The target was a metal-sulfur cluster assembly factor from Bacteroidota: MEIAFNDPRYSDKAIVLTALHNVMDPELFVNIIDLGLVFNIEFKGERTIVITMTFSTRACPLSDSIKMGVRNVLSMAFPEYEVDIIVVWEPEWNFTMLTPEGRKLLGLDR

The starting antibody Fv, numbered sequentially along each chain, was: VH: QVQLVQSGAEMKKPGASVKVSCKASGYTSPINVIHWVRQAPGQGLEWMGWINLKSGITNYAQKFQDWVTMTRDTSINTAYMELRLRSDDTAVYYCARLGILEGQLVLEDWGQGTLVTVSS VL: DIQMTQSPSFLSASVGDRVTITCRASQGISKRLAWYQQKPGKAPKLLIYAASSLERGVPSRFGGSGSGTEFTLTISSLQPEDFATYYCQQVYSYPGTFGPGTKVEIK

Modelled complex:
Amino acid sequence: MEIAFNDPRYSDKAIVLTALHNVMDPELFVNIIDLGLVFNIEFKGERTIVITMTFSTRACPLSDSIKMGVRNVLSMAFPEYEVDIIVVWEPEWNFTMLTPEGRKLLGLDR
Amino acid sequence: QVQLVQSGAEMKKPGASVKVSCKASGYTSPINVIHWVRQAPGQGLEWMGWINLKSGITNYAQKFQDWVTMTRDTSINTAYMELRLRSDDTAVYYCARLGILEGQLVLEDWGQGTLVTVSS
Amino acid sequence: DIQMTQSPSFLSASVGDRVTITCRASQGISKRLAWYQQKPGKAPKLLIYAASSLERGVPSRFGGSGSGTEFTLTISSLQPEDFATYYCQQVYSYPGTFGPGTKVEIK
């Protein structure tokens, strides 16, 4: 995911992106940014951060822990904000969504 | 080139526990996740859960949540599955390595299986 | 849980025959389906992933197709070494459920 340099919330979105590197997918043990699971970061209204994301597999019992991780890291960075998480399944997660670091961490850069 | 070698067959009574080992060798992939799947005699395949060998994080199928414990020893790249046995737990227990192929999580390499026989 | 069914449960065919095995999911699973071959006394072996992609080392006589709820495994010219039970598995949603299997015997 990239943030446009002329985005009026560039600095805030960069902080969100950095914080989300601390949220791990528990099966693959790779952070959700390097897995390419986060599709969009949006600041809405006065005090809402909206995270649009997906998962590698549906109905994982541990997906709630990933969502809680997102809320926790963002509540620390933006304590007066509410966090909305929108889970989408289109596009389906695939290898093109991995960052270069994510590909390296999964051994898929070869 | 990945080989998963499991411990030998076990014969147990109901109420005992069994601990099956699964040692990975020839392993060059940083994806180090082992799934456990069992197969009762003449039956199909039943997913039990997985463990990430790097982190120790587990995820169990609901049916096994109170009965199975999965652990690992990173120094010897070995996964363990421990099950508190009931009379209907006779099965071959397989470990399988998670692979990622075309963005899909599949069971790419399998151990040879461990027969656990539960008899009264 | 997503239920997987297979048909037929059992088939018998001659060497050289074209064999088709069907797997059906209780809901749409896109192309998130794997096929496994299990020979008697052996562990399952991955044959096909993503509904139609052959795993390395799998003979070209094996093919897979389908999307959504209906999938097929085809053996274009059955060989004696293809005597086995074939399982599909959906990898769309937890838990990744297996079909009940199709046993193939050579006449």
């Amino acid at each position: 995911m990239e943030i446009a340099f002329n985005d009026p919330r560039y600095s805030d979105k960069a902080i969100v992106l950095t914080a989300l590197h601390n949220v791990m997918d528990p099966e693959l043990f790779v952070n959700i940014i390097d897995l390419g699971l986060v599709f969009n970061i949006e600041f809405k209204g006065e005090r809402t951060i909206v995270i649009t994301m997906t998962f590698s597999t549906r109905a994982c019992p541990l997906s709630d822990s990933i969502k809680m991780g997102v809320r926790n890291v963002l509540s620390m960075a933006f304590p007066e904000y509410e966090v909305d998480i929108i889970v989408v399944w289109e596009p389906e997660w695939n290898f093109t969504m991995l960052t270069p670091e994510g590909r390296k961490l999964l051994g898929l850069d070869r | 080139q990945v080989q998963l070698v499991q411990s030998g067959a076990e014969m147990k009574k109901p109420g005992a526990s069994v601990k099956v080992s699964c040692k990975a060798s020839g392993y060059t992939s940083p994806i180090n996740v082992i799934h456990w799947v069992r197969q009762a005699p003449g039956q199909g395949l039943e997913w039990m859960g997985w463990i990430n060998l790097k982190s120790g994080i587990t995820n169990y199928a609901q049916k096994f949540q109170d009965w199975v414990t999965m652990t690992r020893d990173t120094s010897i790249n070995t996964a363990y599955m421990e099950l508190r046995l009931r009379s209907d737990d006779t099965a071959v227990y397989y470990c399988a390595r998670l692979g990622i192929l075309e963005g899909q999580l599949v069971l790419e390499d399998w151990g040879q299986g461990t027969l656990v026989t539960v008899s009264s | 849980d997503i239920q997987m069914t297979q048909s037929p449960s059992f088939l018998s065919a001659s060497v050289g025959d074209r064999v088709t095995i069907t797997c059906r999911a209780s809901q749409g699973i896109s192309k998130r389906l794997a096929w496994y071959q299990q020979k008697p006394g052996k562990a399952p072996k991955l044959l096909i992933y993503a509904a139609s992609s052959l795993e390395r080392g799998v003979p070209s006589r094996f093919g897979g197709s389908g999307s959504g709820t209906e999938f097929t495994l085809t053996i274009s010219s059955l060989q004696p070494e293809d005597f086995a039970t074939y399982y599909c598995q959906q990898v769309y949603s937890y838990p990744g459920t297996f079909g009940p299997g199709t046993k193939v015997e050579i006449k």

All structures and changes in binding described here were computed, not measured.

## Trial 1: heavy-chain L101P

The L101P mutation outperformed the starting design in silico and became the baseline. In CDR-H3, Leu101 had only grazed target Phe95, and proline made no lasting contact, so the contacts did not explain the gain. Proline restricts the backbone and may have steadied the loop.

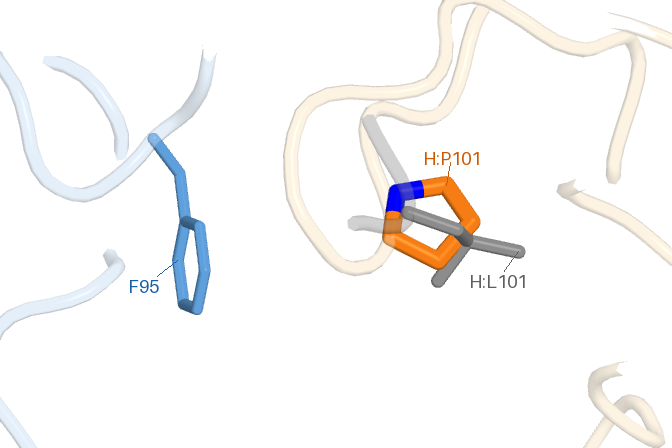
Heavy-chain L101P near target Phe95, with the old side chain in gray, the new one in orange and target residues in blue. Throughout, dashed lines are the polar contacts of just the one model drawn; the text goes by what most predictions agree on, which may be fewer bonds.

## Trial 2: light-chain Y94W

With Y94W, the design underperformed the baseline in silico by a wide margin. Tyr94, in CDR-L3, had hydrogen-bonded to target Glu27, formed a backbone-to-backbone hydrogen bond with target Arg58, and packed against target Thr57, Ala59, Cys60 and Pro61. The variant could not be placed reliably on the target. Tryptophan is bulkier and lacks the hydroxyl, so it probably fitted this site poorly.

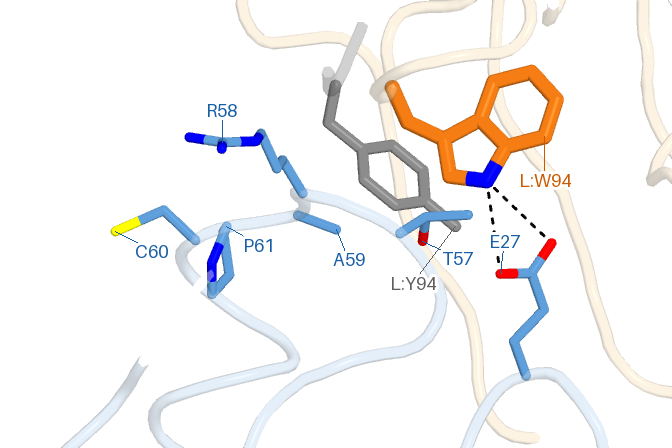
Light-chain Y94W with target Glu27 and Thr57 to Pro61.

## Trial 3: light-chain Y94H

Y94H underperformed the baseline in silico. Histidine kept the backbone bond to target Arg58 and the packing on Cys60 and Pro61, but lost target Glu27, Thr57 and Ala59. Elsewhere, light-chain Ser93 gained a bond to the target Arg58 backbone, and heavy-chain Asn59 left target Pro61. Both substitutions suggested that tyrosine's size and hydroxyl reach suited this position.

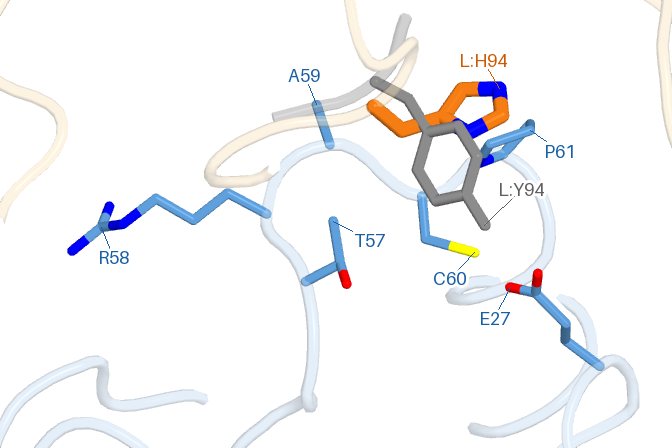
Light-chain Y94H with target Glu27 and Thr57 to Pro61.

## Trial 4: heavy-chain I31L

I31L performed about as well as the baseline in silico and was not kept. Ile31, in CDR-H1, had rested on target Leu106, and leucine touched target Leu28 as well. This hydrophobic patch seemed to accept either isomer, with no evident benefit from the extra contact.

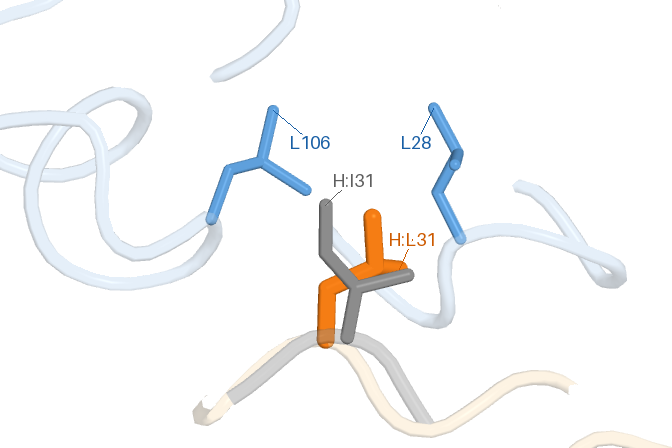
Heavy-chain I31L beside target Leu28 and Leu106.

## Trial 5: light-chain G96R

The G96R variant outperformed the baseline in silico and replaced it. Gly96, in CDR-L3, had made no persistent contact, whereas arginine just reached target Thr57. Meanwhile, heavy-chain Ile57 lost its packing on target Phe29, and light-chain Tyr94 lost target Ala59 and Pro61. The long polar side chain may have filled empty space, but so faint a contact hardly accounted for the gain.

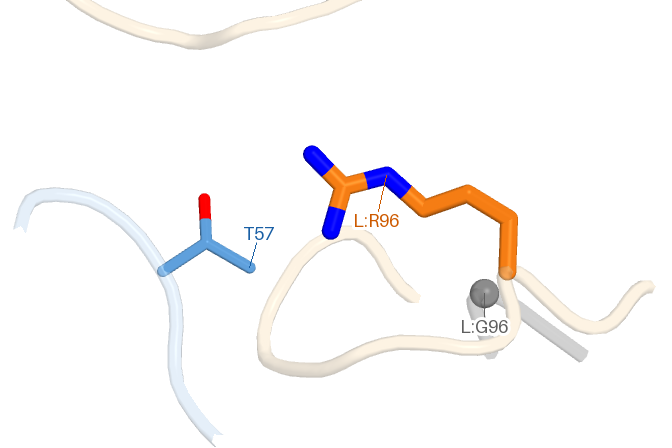
Light-chain G96R near target Thr57.

## Trial 6: heavy-chain P30R

In silico, P30R underperformed the baseline. Pro30, in CDR-H1, had packed against target Leu106 and Gly107. Arginine kept both and added target Leu105, while heavy-chain His35 lost its hydrogen bond to target Glu27. A flexible, charged residue may have suited these leucines less well than a rigid, nonpolar ring.

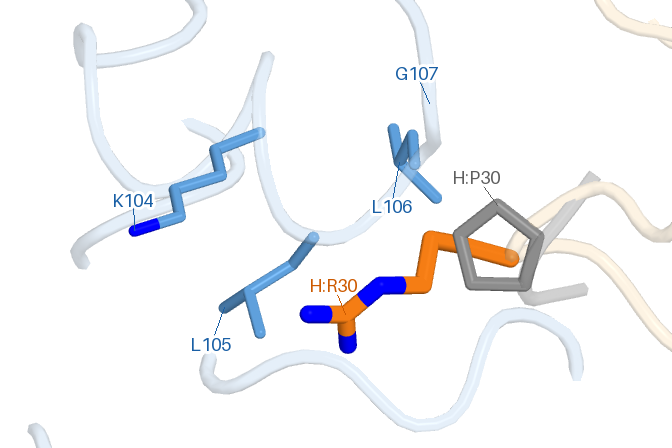
Heavy-chain P30R beside target Lys104, Leu105, Leu106 and Gly107.

## Trial 7: light-chain S93T

The design carrying S93T underperformed the baseline in silico. Ser93, in CDR-L3, had lain against target Arg58. Threonine did the same and added a hydrogen bond to that residue's backbone, while heavy-chain Ile57 regained target Phe29. These added contacts left the decline unexplained, although threonine's branching may have strained the loop.

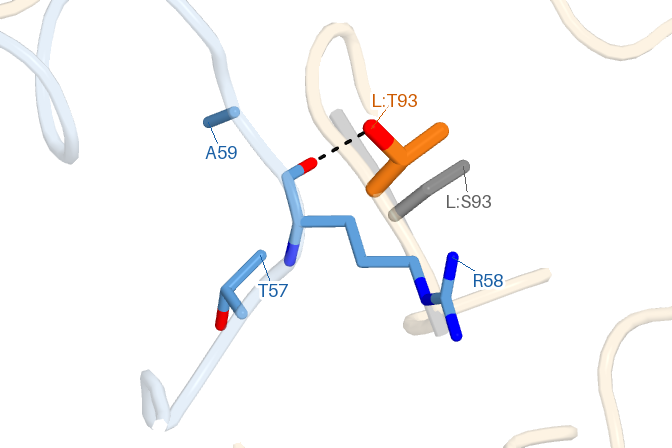
Light-chain S93T with target Thr57, Arg58 and Ala59.

## Trial 8: heavy-chain L105F

L105F outperformed the baseline in silico and was carried forward. In CDR-H3, Leu105 had only brushed target Glu27, Thr57 and Trp93. Phenylalanine packed against target Glu27, Leu28, Ser56 and Trp93. Its broad ring probably filled a space that leucine had left partly empty, outweighing the loss of the hydrogen bond from heavy-chain His35 to target Glu27.

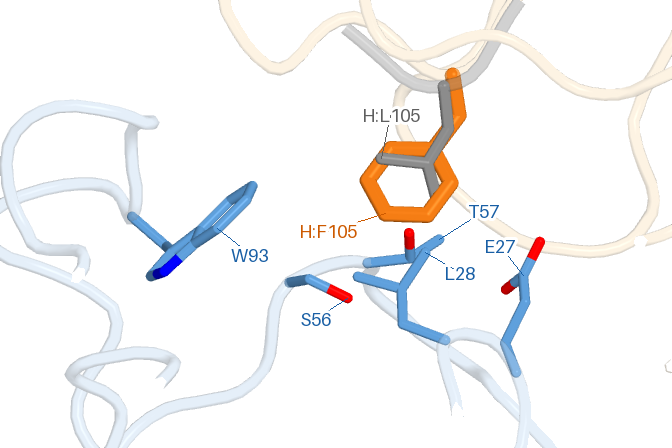
Heavy-chain L105F among target Glu27, Leu28, Ser56, Thr57 and Trp93.

## Trial 9: heavy-chain S55D

S55D came out roughly level with the baseline in silico and was set aside. Both serine and aspartate lay against target Phe29 from this CDR-H2 position. Heavy-chain Asn52 gained a hydrogen bond to the target Pro26 backbone, heavy-chain Ile57 reached target Leu62, and heavy-chain Leu98 left target Glu27. The site apparently tolerated a negative charge without profiting from it.

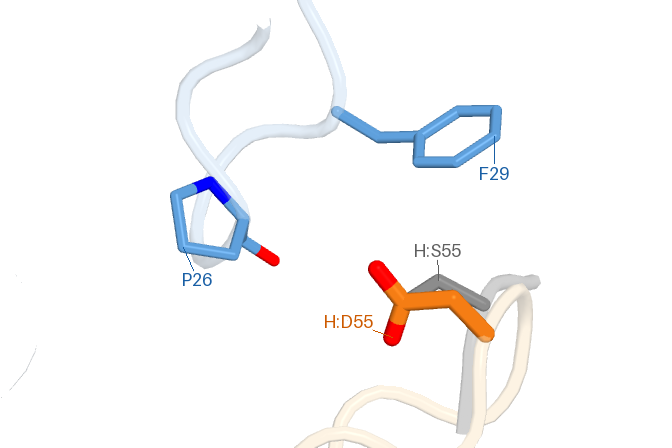
Heavy-chain S55D near target Pro26 and Phe29.

## Trial 10: heavy-chain G103A

G103A heavily underperformed the baseline in silico. Gly103, in CDR-H3, had skimmed target Trp93 and Phe95, and alanine held no stable contact. Losing such light contact seemed too little to explain the drop. The loop may have needed a backbone shape that glycine adopts easily, or lacked room for even a methyl group.

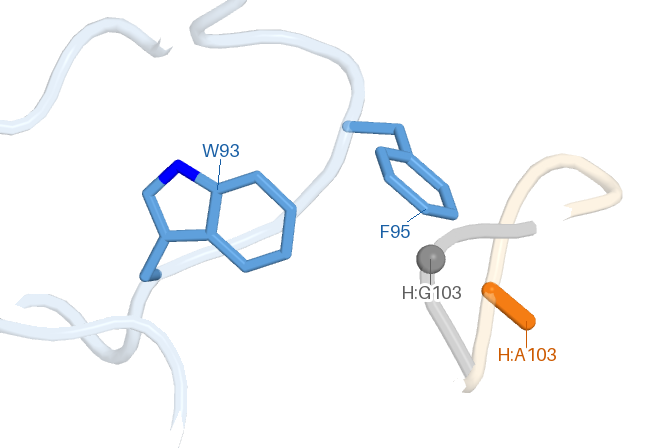
Heavy-chain G103A near target Trp93 and Phe95.

## Trial 11: heavy-chain G103S

G103S also underperformed the baseline in silico by a large margin. Serine lost glycine's light touch on target Trp93 and Phe95, and heavy-chain Phe105 came away from target Glu27 and Ser56. New contacts did not compensate: heavy-chain Val33 and His35 engaged target Glu27, and heavy-chain Pro101 packed on target Phe95. Since polar and nonpolar replacements both fared badly, having any side chain here was the likely problem.

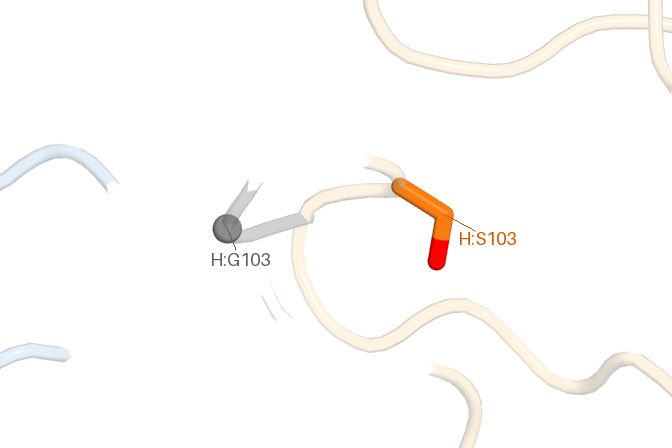
Heavy-chain G103S, with the old binder laid onto the new pose and no target residue close enough to draw.

## Trial 12: heavy-chain N52H

Introducing N52H made the design underperform the baseline sharply in silico. Asn52, in CDR-H2, had hydrogen-bonded to the backbone of target Glu27. Histidine packed on target Leu28 and Phe29 instead, and heavy-chain Leu98 lost contact with target Glu27. The ring probably could not reproduce the bonding geometry of the smaller amide.

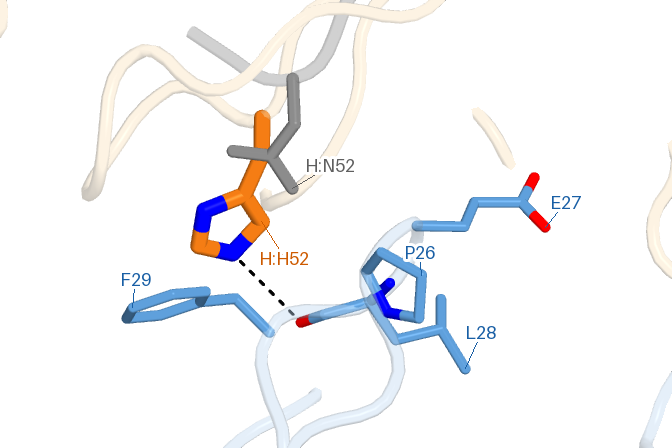
Heavy-chain N52H beside target Pro26, Glu27, Leu28 and Phe29.

## Trial 13: heavy-chain T58Y

T58Y made little difference against the baseline in silico and was not adopted. At this CDR-H2 position, threonine and tyrosine each had only marginal contact with target Leu62. The larger ring probably pointed away from the interface.

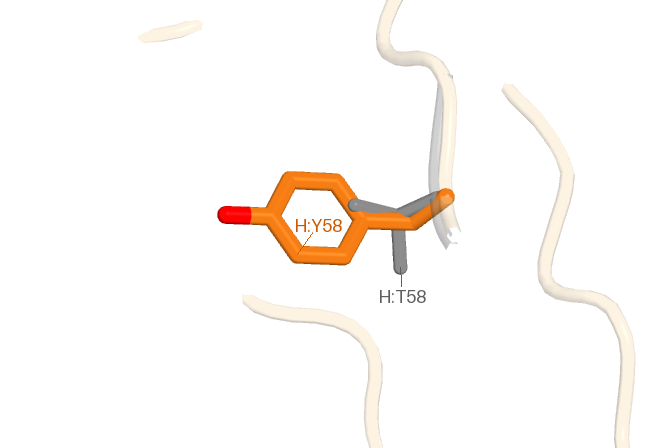
Heavy-chain T58Y, with no target residue close enough to draw.

## Trial 14: light-chain R96S

The R96S variant greatly underperformed the baseline in silico. In the current baseline, Arg96 hydrogen-bonded to target Thr57, while serine made no lasting contact. Heavy-chain Val33 and His35 regained target Glu27, and heavy-chain Ile57 regained target Phe29, without offsetting the loss. Like the original glycine, serine was presumably too short to reach the target.

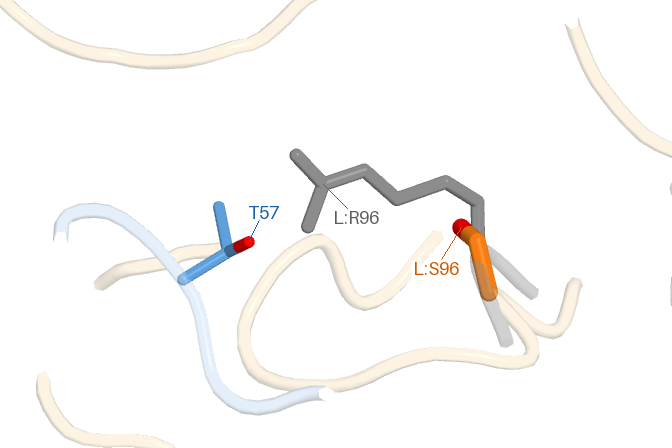
Light-chain R96S near target Thr57.

## Trial 15: heavy-chain N52F

N52F underperformed the baseline severely in silico. Phenylalanine's side chain could not supply the hydrogen bond that Asn52 made to the target Glu27 backbone, and no dependable pose emerged. Together with the histidine result, this suggested that the site called for a compact polar group and had little room for a ring.

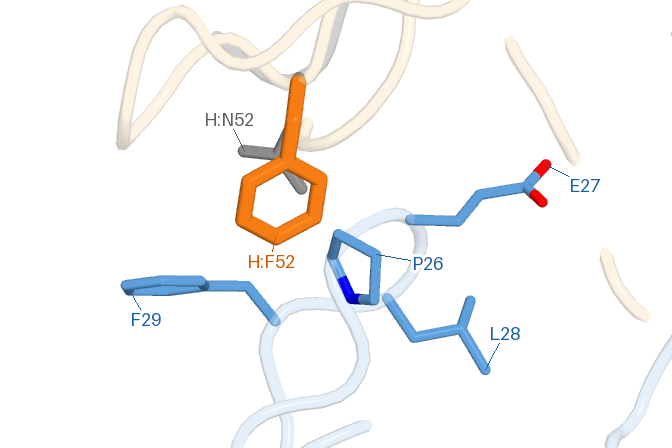
Heavy-chain N52F laid onto the earlier design's pose, with target Pro26, Glu27, Leu28 and Phe29.

## What the predictions favored

The best design combined heavy-chain L101P+L105F with light-chain G96R. It far outperformed the starting design in silico, and its interface was predicted with confidence.

Its sequence was: VH: QVQLVQSGAEMKKPGASVKVSCKASGYTSPINVIHWVRQAPGQGLEWMGWINLKSGITNYAQKFQDWVTMTRDTSINTAYMELRLRSDDTAVYYCARLGIPEGQFVLEDWGQGTLVTVSS VL: DIQMTQSPSFLSASVGDRVTITCRASQGISKRLAWYQQKPGKAPKLLIYAASSLERGVPSRFGGSGSGTEFTLTISSLQPEDFATYYCQQVYSYPRTFGPGTKVEIK

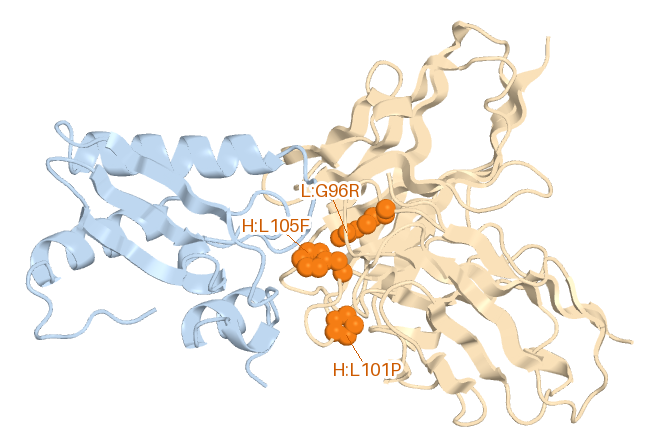
The final complex, with the target in pale blue, the binder in pale orange and the side chains that differ from the start as orange spheres.

The predicted interface centered on the target loops around Glu27 and Arg58. There the predictions favored precisely placed hydrogen bonds: light-chain Tyr94 to target Glu27 and the Arg58 backbone, compact heavy-chain Asn52 to the target Glu27 backbone, and long light-chain Arg96 to target Thr57. Light-chain Tyr92 also bonded to target Arg58, and light-chain Arg32 formed a salt bridge with target Glu92, though neither was varied.

In CDR-H3, the predictions favored an aromatic ring at heavy-chain position 105, against target Leu28 and Trp93, along with proline at 101 and glycine at 103. Nonpolar heavy-chain Pro30, Ile31 and Ile100 covered target Leu106, while heavy-chain positions 31, 55 and 58 tolerated the replacements tried.

The predictions argued against rings at heavy-chain 52, side chains at heavy-chain 103 and arginine at heavy-chain 30. In the light chain, they argued against replacing Tyr94, shortening Arg96 or placing threonine at 93. Extra contacts alone were a poor guide, and the changes the predictions rewarded all came where the original residue had made little or no contact.